User: The target is a CHRD domain-containing protein: MKLFQTTARFLVAATLLLSLGACDRDDDLFVRKEYSRVDVPLTGAQNFPPSPSSALGTMDIHYNTTTKLLSYTIRWSGLSGPVATAPIPGMSIHGMAPAGFPANPIQLFSLTGITRCATITNTSCGTYSGRLFVDGVLITEENLLNGVYYVSIRTAAFPLGELRAQIKF

The starting minibinder is: QSRLLRNPPSESFKDWVSTLKEKMEEEIEYLKDSDDEDDREYYEELLEAYATFLEQAEAAEEWWEERQ

Predicted starting complex, target first:
Amino acid sequence: MKLFQTTARFLVAATLLLSLGACDRDDDLFVRKEYSRVDVPLTGAQNFPPSPSSALGTMDIHYNTTTKLLSYTIRWSGLSGPVATAPIPGMSIHGMAPAGFPANPIQLFSLTGITRCATITNTSCGTYSGRLFVDGVLITEENLLNGVYYVSIRTAAFPLGELRAQIKF
Amino acid sequence: QSRLLRNPPSESFKDWVSTLKEKMEEEIEYLKDSDDEDDREYYEELLEAYATFLEQAEAAEEWWEERQ
Repeated sequence: MKLFQTTARFLVAATLLLSLGACDRDDDLFVRKEYSRVDVPLTGAQNFPPSPSSALGTMDIHYNTTTKLLSYTIRWSGLSGPVATAPIPGMSIHGMAPAGFPANPIQLFSLTGITRCATITNTSCGTYSGRLFVDGVLITEENLLNGVYYVSIRTAAFPLGELRAQIKF
Repeated sequence: QSRLLRNPPSESFKDWVSTLKEKMEEEIEYLKDSDDEDDREYYEELLEAYATFLEQAEAAEEWWEERQ
């Protein structure tokens, strides 16, 4: 009685395994549509060279692979002074450099877009939101996903950078 | 890590420092002969920021060299 039924179950199981193995591809397994990270820390220790600043920040980042848009929201407090306004805006995205290494800016922020913290009359505390199109020339999807772009905040006391974080998912 | 960087960090750093330096010097030169009182106050602040910038740029290069 078990001999025939055992053979039948084996053949059915083998057929199912072949069907699943041969056709169980999902293109979504190899193509991420979106990337996000929240509360990425901006610190003085991430600068080149490390800054002794006690300022802190966080960054929320999102990348849509269909639209090629990087979106970010940066929040900071306790800067040594206002964000530098001249000669070059003191908030920018830089690349390409891994953590601990410097690079030139690829996007300068419009500092009129800063929302100051309540009761703070300057930009030593604030929020900034922006977007960057990943054009495949100045910034590439491969390099973005490898985490070699970074946000920098500069002030008069730290003209080479007070806060930094890599854009890394 | 050296595979991720084709340009040495000192070269990228020097290019960045040179950009900032040139822009600060241009602003200093523009302001140095202004009679406007607000410009005089800004000029003095900019000279102090420029001195700080030069000191920190040199210190950053030394910091990097010590770690090679």

Every structure and change in binding discussed here is a prediction rather than a measurement.

State whether the binder mutant Q1M/T52N is favourable or unfavourable for binding.

Expert: Favourable, as predicted, so it becomes the incumbent, the design that subsequent mutants build on. In binder helix 2, T52 only grazes the target, whereas N52 hydrogen-bonds to the backbone of target A156 and rests against A157 and P159. An amide plausibly suits this exposed loop backbone. Binder position 1 makes no lasting contact either way, though neither substitution is tested alone.

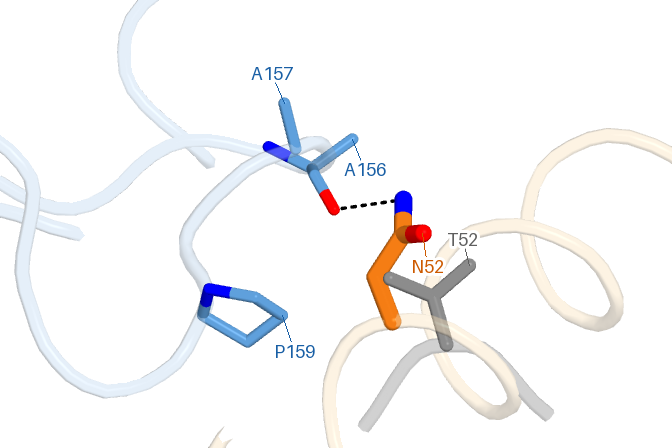
T52N beside target A156, A157 and P159, with the old side chain gray, the new one orange and target residues blue. Dashes in these pictures mark polar contacts in a single prediction; the text counts only contacts that most of the models share.

User: Hypothetically, would L4I/A49G make this binder worse at binding the target or better?

Expert: Worse, by prediction. Binder loop position 4 has no stable contact before or after. In helix 2, A49 sits against target A156, which G49 hardly reaches. Glycine may both remove packing and loosen the helix.

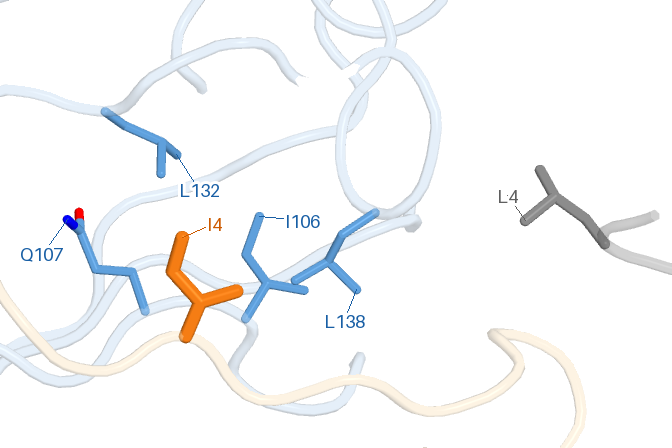
L4I near target I106, Q107, L132 and L138, with the old binder overlaid on the new pose.

User: Does L20M/A49H leave the binder's affinity intact?

Expert: No, predicted affinity drops sharply. The incumbent's L20, in helix 1, touches target I88, and its A49 touches target A156. The mutant cannot be placed reliably, so there are no new contacts to explain the drop.

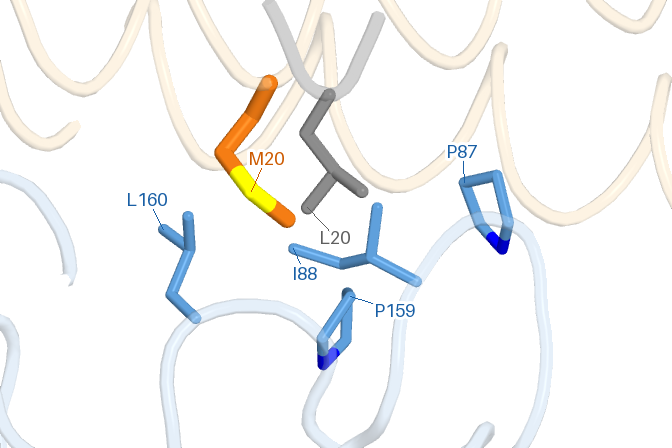
L20M with target P87, I88, P159 and L160.

User: Is L20F/A49I favourable or unfavourable for binding?

Expert: Neither; it looks neutral in the prediction, and the incumbent stays. Binder F20 adds target P105 to the I88 contact, and binder I49 adds target A86 to A156. However, the binder shifts and its W16 loses target I88, H94 and a backbone hydrogen bond to N104, perhaps cancelling the gains.

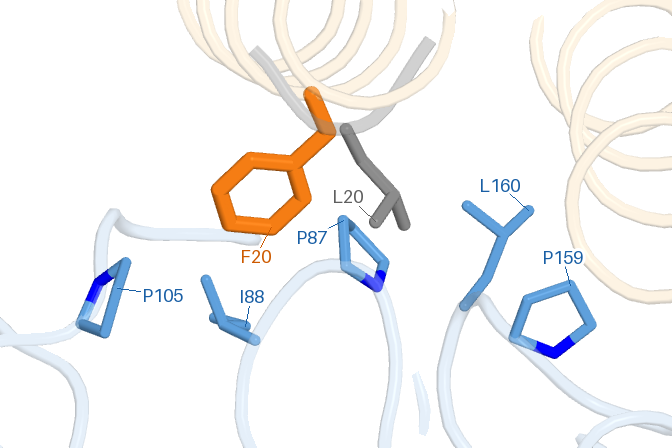
L20F with target P87, I88 and P105.

User: Would F13Y/L20Y/Y42F/Q56L make binding worse or better?

Expert: Much worse, as computed, with no dependable placement. Binder F13 lies against target F48, P102 and L160, and binder L20 against target I88, nonpolar surfaces that may not suit hydroxyls. Leucine cannot reproduce binder Q56's hydrogen bonds to the backbone of target L160 and G161. Binder Y42 only skims target A86. No single cause is isolated.

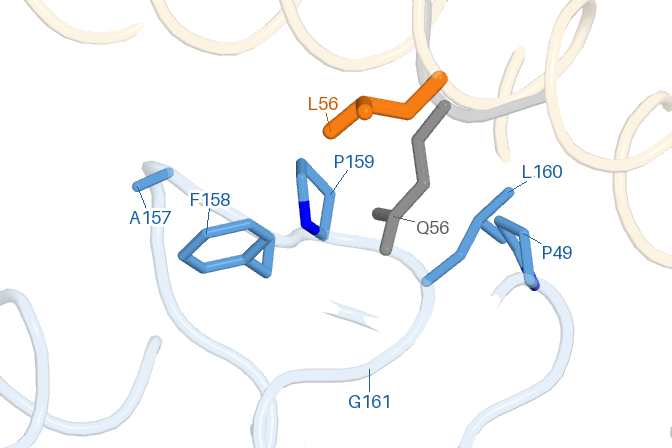
Q56L near target P49 and A157 to G161, with the mutant overlaid on the earlier pose.

User: Does affinity survive M24S/Q56M?

Expert: No, modelled affinity falls steeply, and the bound arrangement is uncertain. Serine may be too small to replace binder M24 against target P87. Methionine roughly matches binder Q56 in length but lacks the amide that bonds to the target backbone.

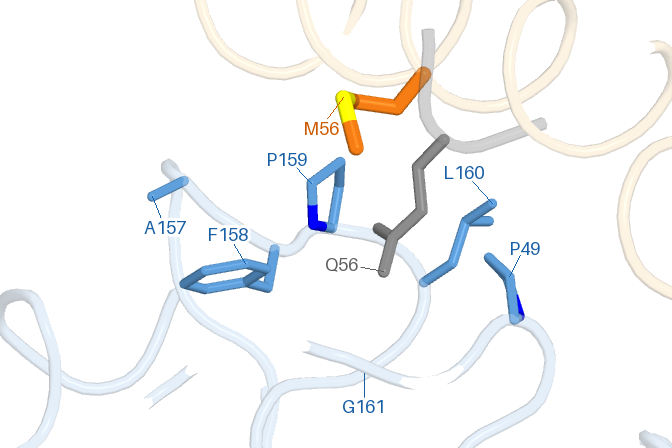
Q56M with target P49 and A157 to G161.

User: State whether A49T/W63L/W64F/R67K is favourable or unfavourable.

Expert: Favourable in the prediction, making this the incumbent. Along binder helix 2, T49 reaches target P159 as well as A156. Binder L63 keeps target F48 but gives up P50, binder F64 retains target F48 and F101, and binder K67 now brushes F101, so this aromatic patch apparently does not need tryptophans. Elsewhere, binder E45 gains hydrogen bonds to target T85, while binder Q56 loses target P49 and L160. The credit cannot be divided.

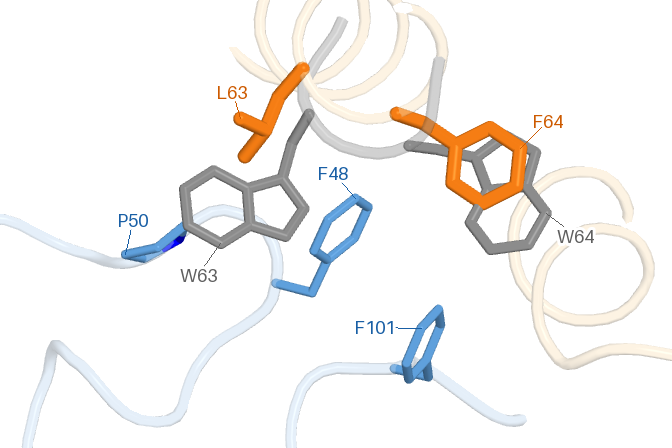
W63L/W64F with target F48, P50 and F101.

User: Hypothetically, is binding worse or better with S12G/W16F?

Expert: Worse, according to the prediction. In binder helix 1, F16 meets target I88, H94 and P105 just as W16 does, and binder loop position 12 stays marginal. Binder E45 loses a hydrogen bond to the backbone of target A86, but the contacts offer no clear explanation.

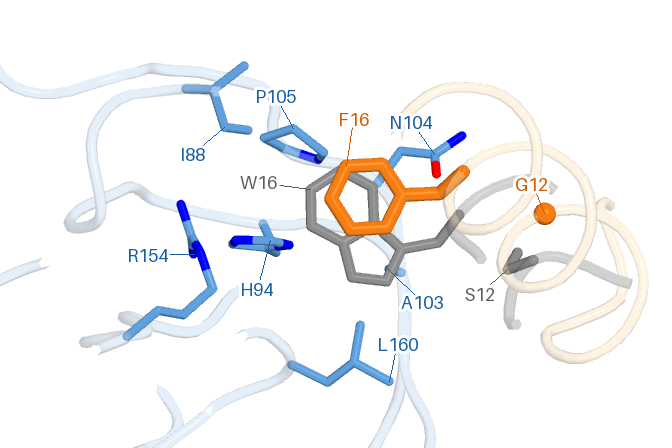
S12G/W16F with target I88, H94, N104 and P105.

User: Does D15Q/T49V/N52D/Q56F leave affinity intact?

Expert: No, computed affinity drops greatly, and no trustworthy complex emerges. Binder N52 and Q56 hydrogen-bond to the backbone of target A156 and A157, and neither aspartate nor phenylalanine offers a side-chain donor. That may matter more than changing the binder's peripheral D15 or swapping T49 for similarly shaped valine.

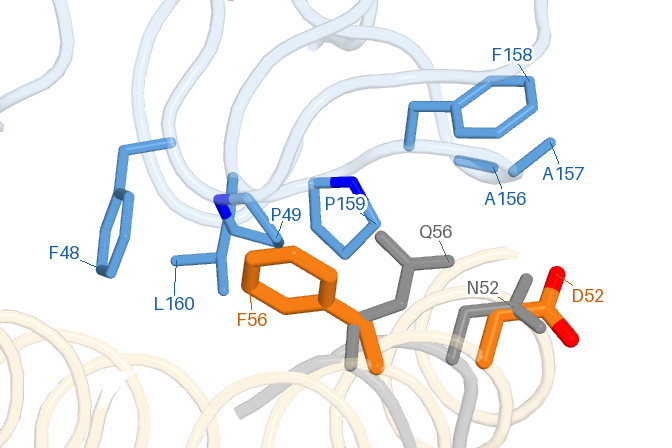
N52D/Q56F near target A156 to L160, with the mutant overlaid on the earlier pose.

User: Is S10F/K23L favourable or unfavourable?

Expert: Favourable for predicted binding, and it takes over as incumbent. In the binder's loop, S10 has no lasting contact, while F10 lies against target N104 and P105. In helix 1, L23 keeps lysine's contacts with target P87 and I88 without bringing a charge to that nonpolar patch. Either could help. The binder also shifts, bringing its L5 onto target L108 and breaking its E45 bonds to target T85.

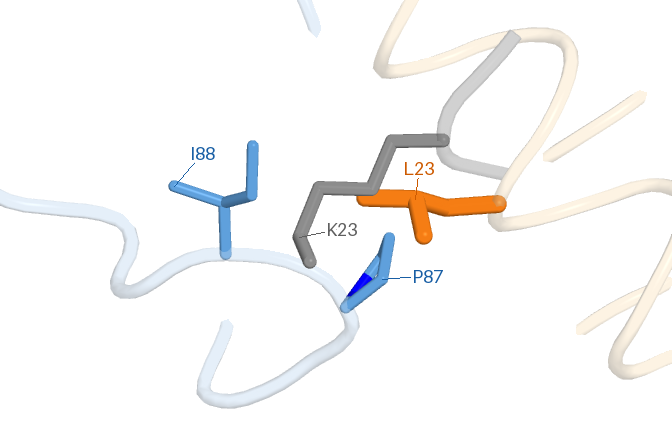
K23L with target P87 and I88.

User: Would F13L/A60I make the binder worse or better?

Expert: Neither better nor worse, as modelled, so it is not kept. Binder L13 retains target P102 and A103 and adds a backbone hydrogen bond to N104. Binder I60 extends beyond target F48 to P49, P102 and L160. Losses may offset this, including binder Q56's bond to target A157 and binder F64's contact with target F48.

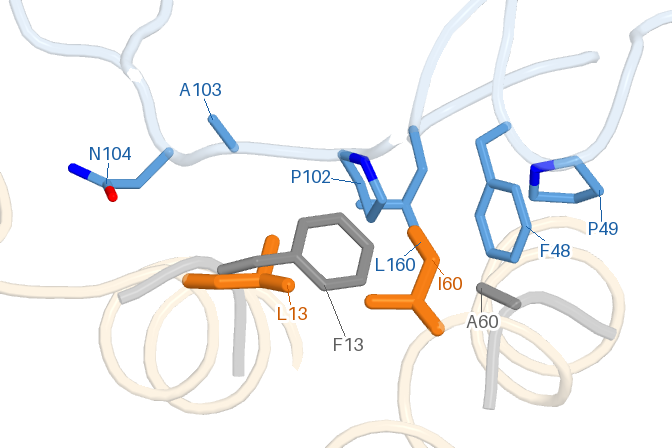
F13L/A60I with target F48, P49, P102 and L160.

User: Is affinity intact after W16G/N52H?

Expert: No, it is predicted to drop. Binder W16 spans target H94, N104, P105, R154 and L160, whereas glycine scarcely reaches N104, probably leaving a gap. Binder H52 still touches the target loop but lacks asparagine's hydrogen bond to A156, and the pose moves.

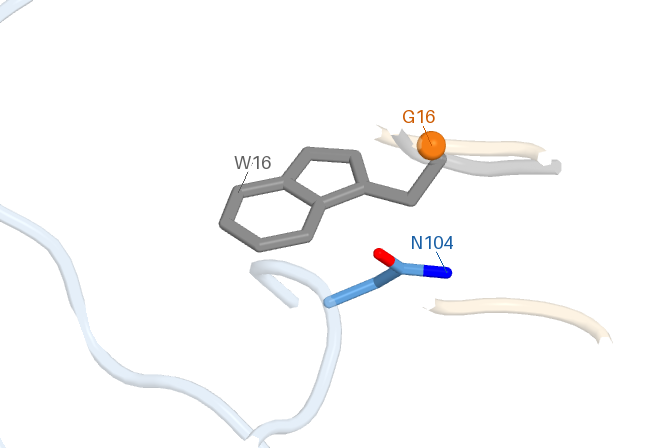
W16G near target N104, with the old binder overlaid on the new pose.

User: State whether L5E/S12G is favourable or unfavourable.

Expert: Unfavourable, as computed. Binder L5 leans on target L108, a hydrophobic contact that charged E5 does not keep. Binder position 12 remains peripheral, but the pose changes and binder F10 leaves target N104 and P105. Glycine may make the loop too flexible.

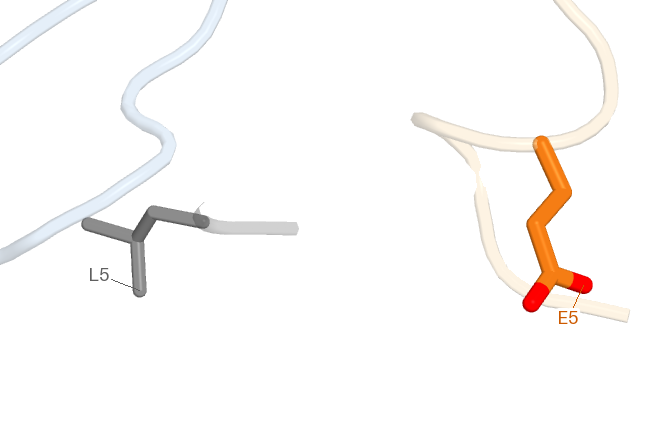
L5E, with the old binder overlaid on the new pose and no target residue near enough to draw.

User: Hypothetically, would L20V/T49L worsen binding or improve it?

Expert: Neither; predicted binding is about level, and the incumbent stands. Binder V20 touches target P87 instead of I88, while binder L49 covers target A156 and P159 as threonine does. Both sites keep nonpolar packing, which may explain the tolerance.

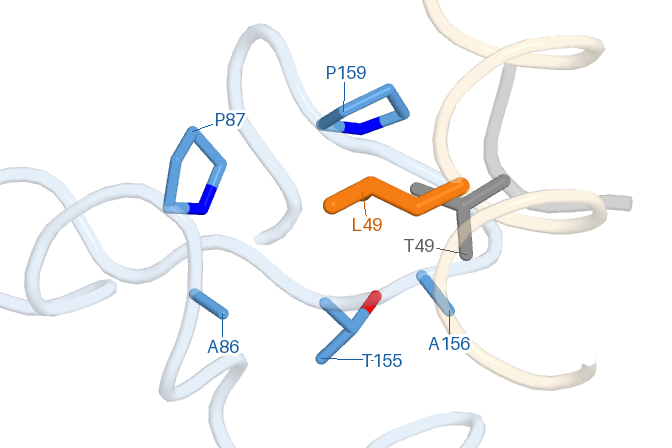
T49L with target A86, P87, A156 and P159.

User: Does W16F/T49M leave affinity intact?

Expert: No, predicted affinity actually increases, and this becomes the incumbent. Binder F16 keeps target N104, P105 and R154, exchanging H94 and L160 for I88. Binder M49 has threonine's partners, target A156 and P159, but its flexible nonpolar chain may fit them more closely, and methionine generally suits helices better. Binder P8 also gains target L138.

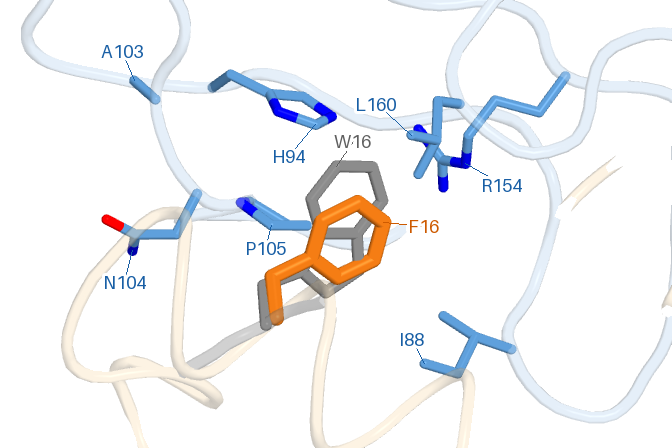
W16F with target I88, H94, N104, P105 and R154.

User: Is P9S/A57S favourable or unfavourable for binding?

Expert: Unfavourable, by prediction. Binder P9 rests on target I106 and L108, whereas S9 only skims other residues. The binder shifts, its P8 losing target L138 and its F10 losing target I88 and N104, so proline may brace this loop. Binder position 57 hardly touches target L160 in either form.

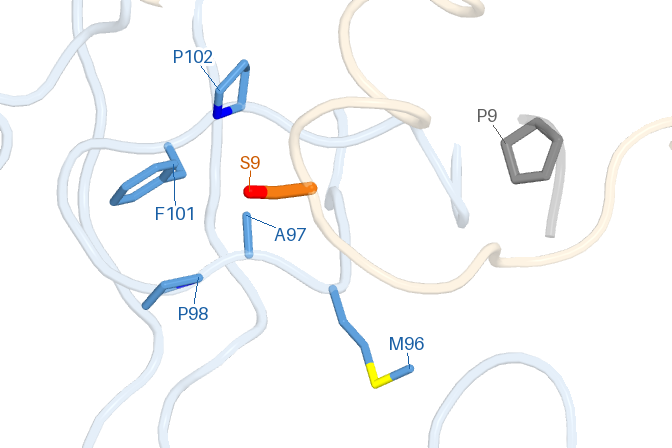
P9S near target M96, A97, F101 and P102, with the old binder overlaid on the new pose.

User: Would S12G/M49T make binding worse or better?

Expert: Far worse, as modelled. Both positions keep their target partners, so local contacts do not explain it. Further away, binder P8 loses target L138 and binder F10 loses target I88 and P105, suggesting a less well seated loop.

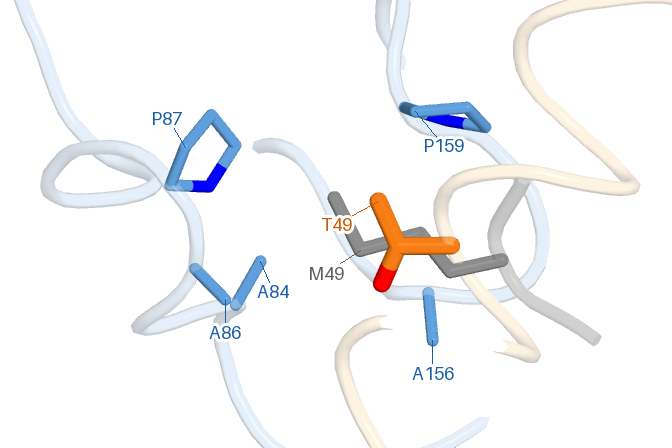
M49T with target A86, P87, A156 and P159.

User: Does P9S/M49T preserve affinity?

Expert: No, expected affinity drops heavily. Binder S9 loses proline's hold on target I106 and L108, and its neighbours P8 and F10 shed contacts as the pose moves. Binder T49 still touches target A156 and P159. The fall exceeds that of P9S/A57S, hinting that methionine offers more than its contacts reveal.

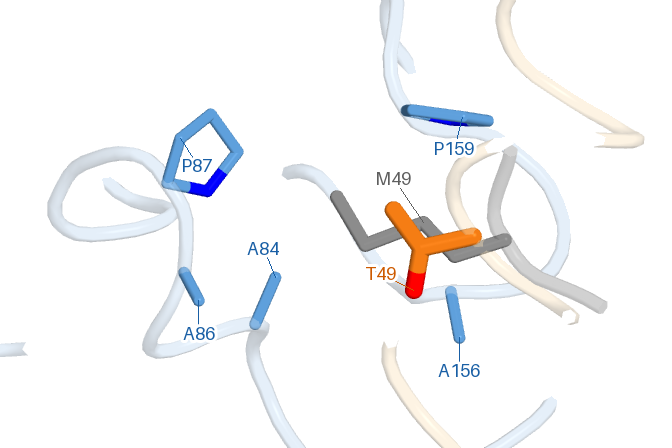
M49T beside target A84, A86, P87, A156 and P159.

User: State whether F16W/K67R is favourable or unfavourable.

Expert: Neither; the prediction looks neutral, and the incumbent remains. Binder W16 regains target H94 and L160 but loses I88. Binder R67 keeps lysine's contacts with target F48 and F101 and adds a hydrogen bond to the backbone of G100. Either aromatic seems workable at binder position 16, unless the substitutions offset each other.

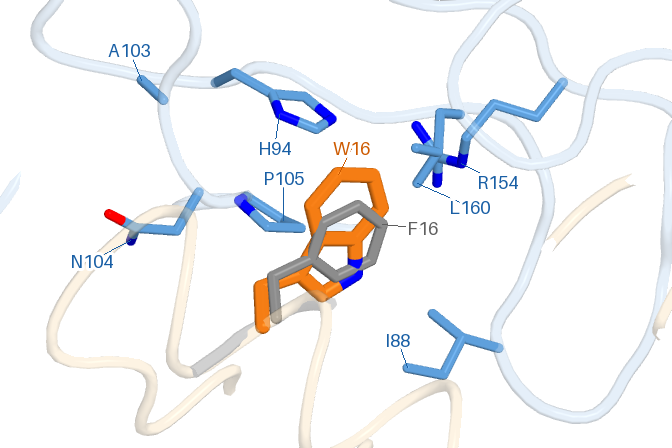
F16W with target I88, H94, P105, R154 and L160.

User: Which design is best overall?

Expert: The incumbent established by W16F/T49M: MSRLLRNPPFESFKDFVSTLKELMEEEIEYLKDSDDEDDREYYEELLEMYANFLEQAEAAEELFEEKQ

It carries Q1M/S10F/W16F/K23L/A49M/T52N/W63L/W64F/R67K and is predicted to bind far better than the start, with a confidently modelled interface.

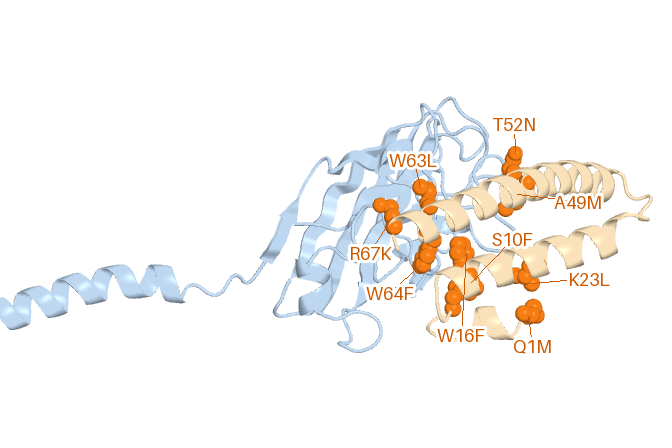
The final complex, with the target pale blue, the binder pale orange and side chains that differ from the start as orange spheres.

User: What does this target want from a binder?

Expert: The predictions favour broad nonpolar packing, mostly on the target's loops, plus amides that bond to its backbone. Since the substitutions come in groups, preferences at single positions are inferences.

In the binder's opening loop, they favour rigid or hydrophobic residues: P8 on target L138, P9 on target I106 and L108, and F10 on target I88, N104 and P105. Binder helix 1 does best with a hydrophobic residue at 13 against target P102 and A103, an aromatic at 16 against target P105 and R154, and nonpolar chains at 20, 23 and 24 over target P87 and I88.

In binder helix 2, they favour methionine at 49 against target A156 and P159, F53 on target P159 and L160, and the amides of N52 and Q56 on the backbone of target A156 and A157. Binder L63, F64 and K67 gather around target F48.

They disfavour mutants that put glycine at binder position 12, 16 or 49, replace P9 with serine, or remove the amide at 52 or 56. Extra bulk at binder position 20 or 60 brings no predicted gain in the combinations tried, even where it adds contacts.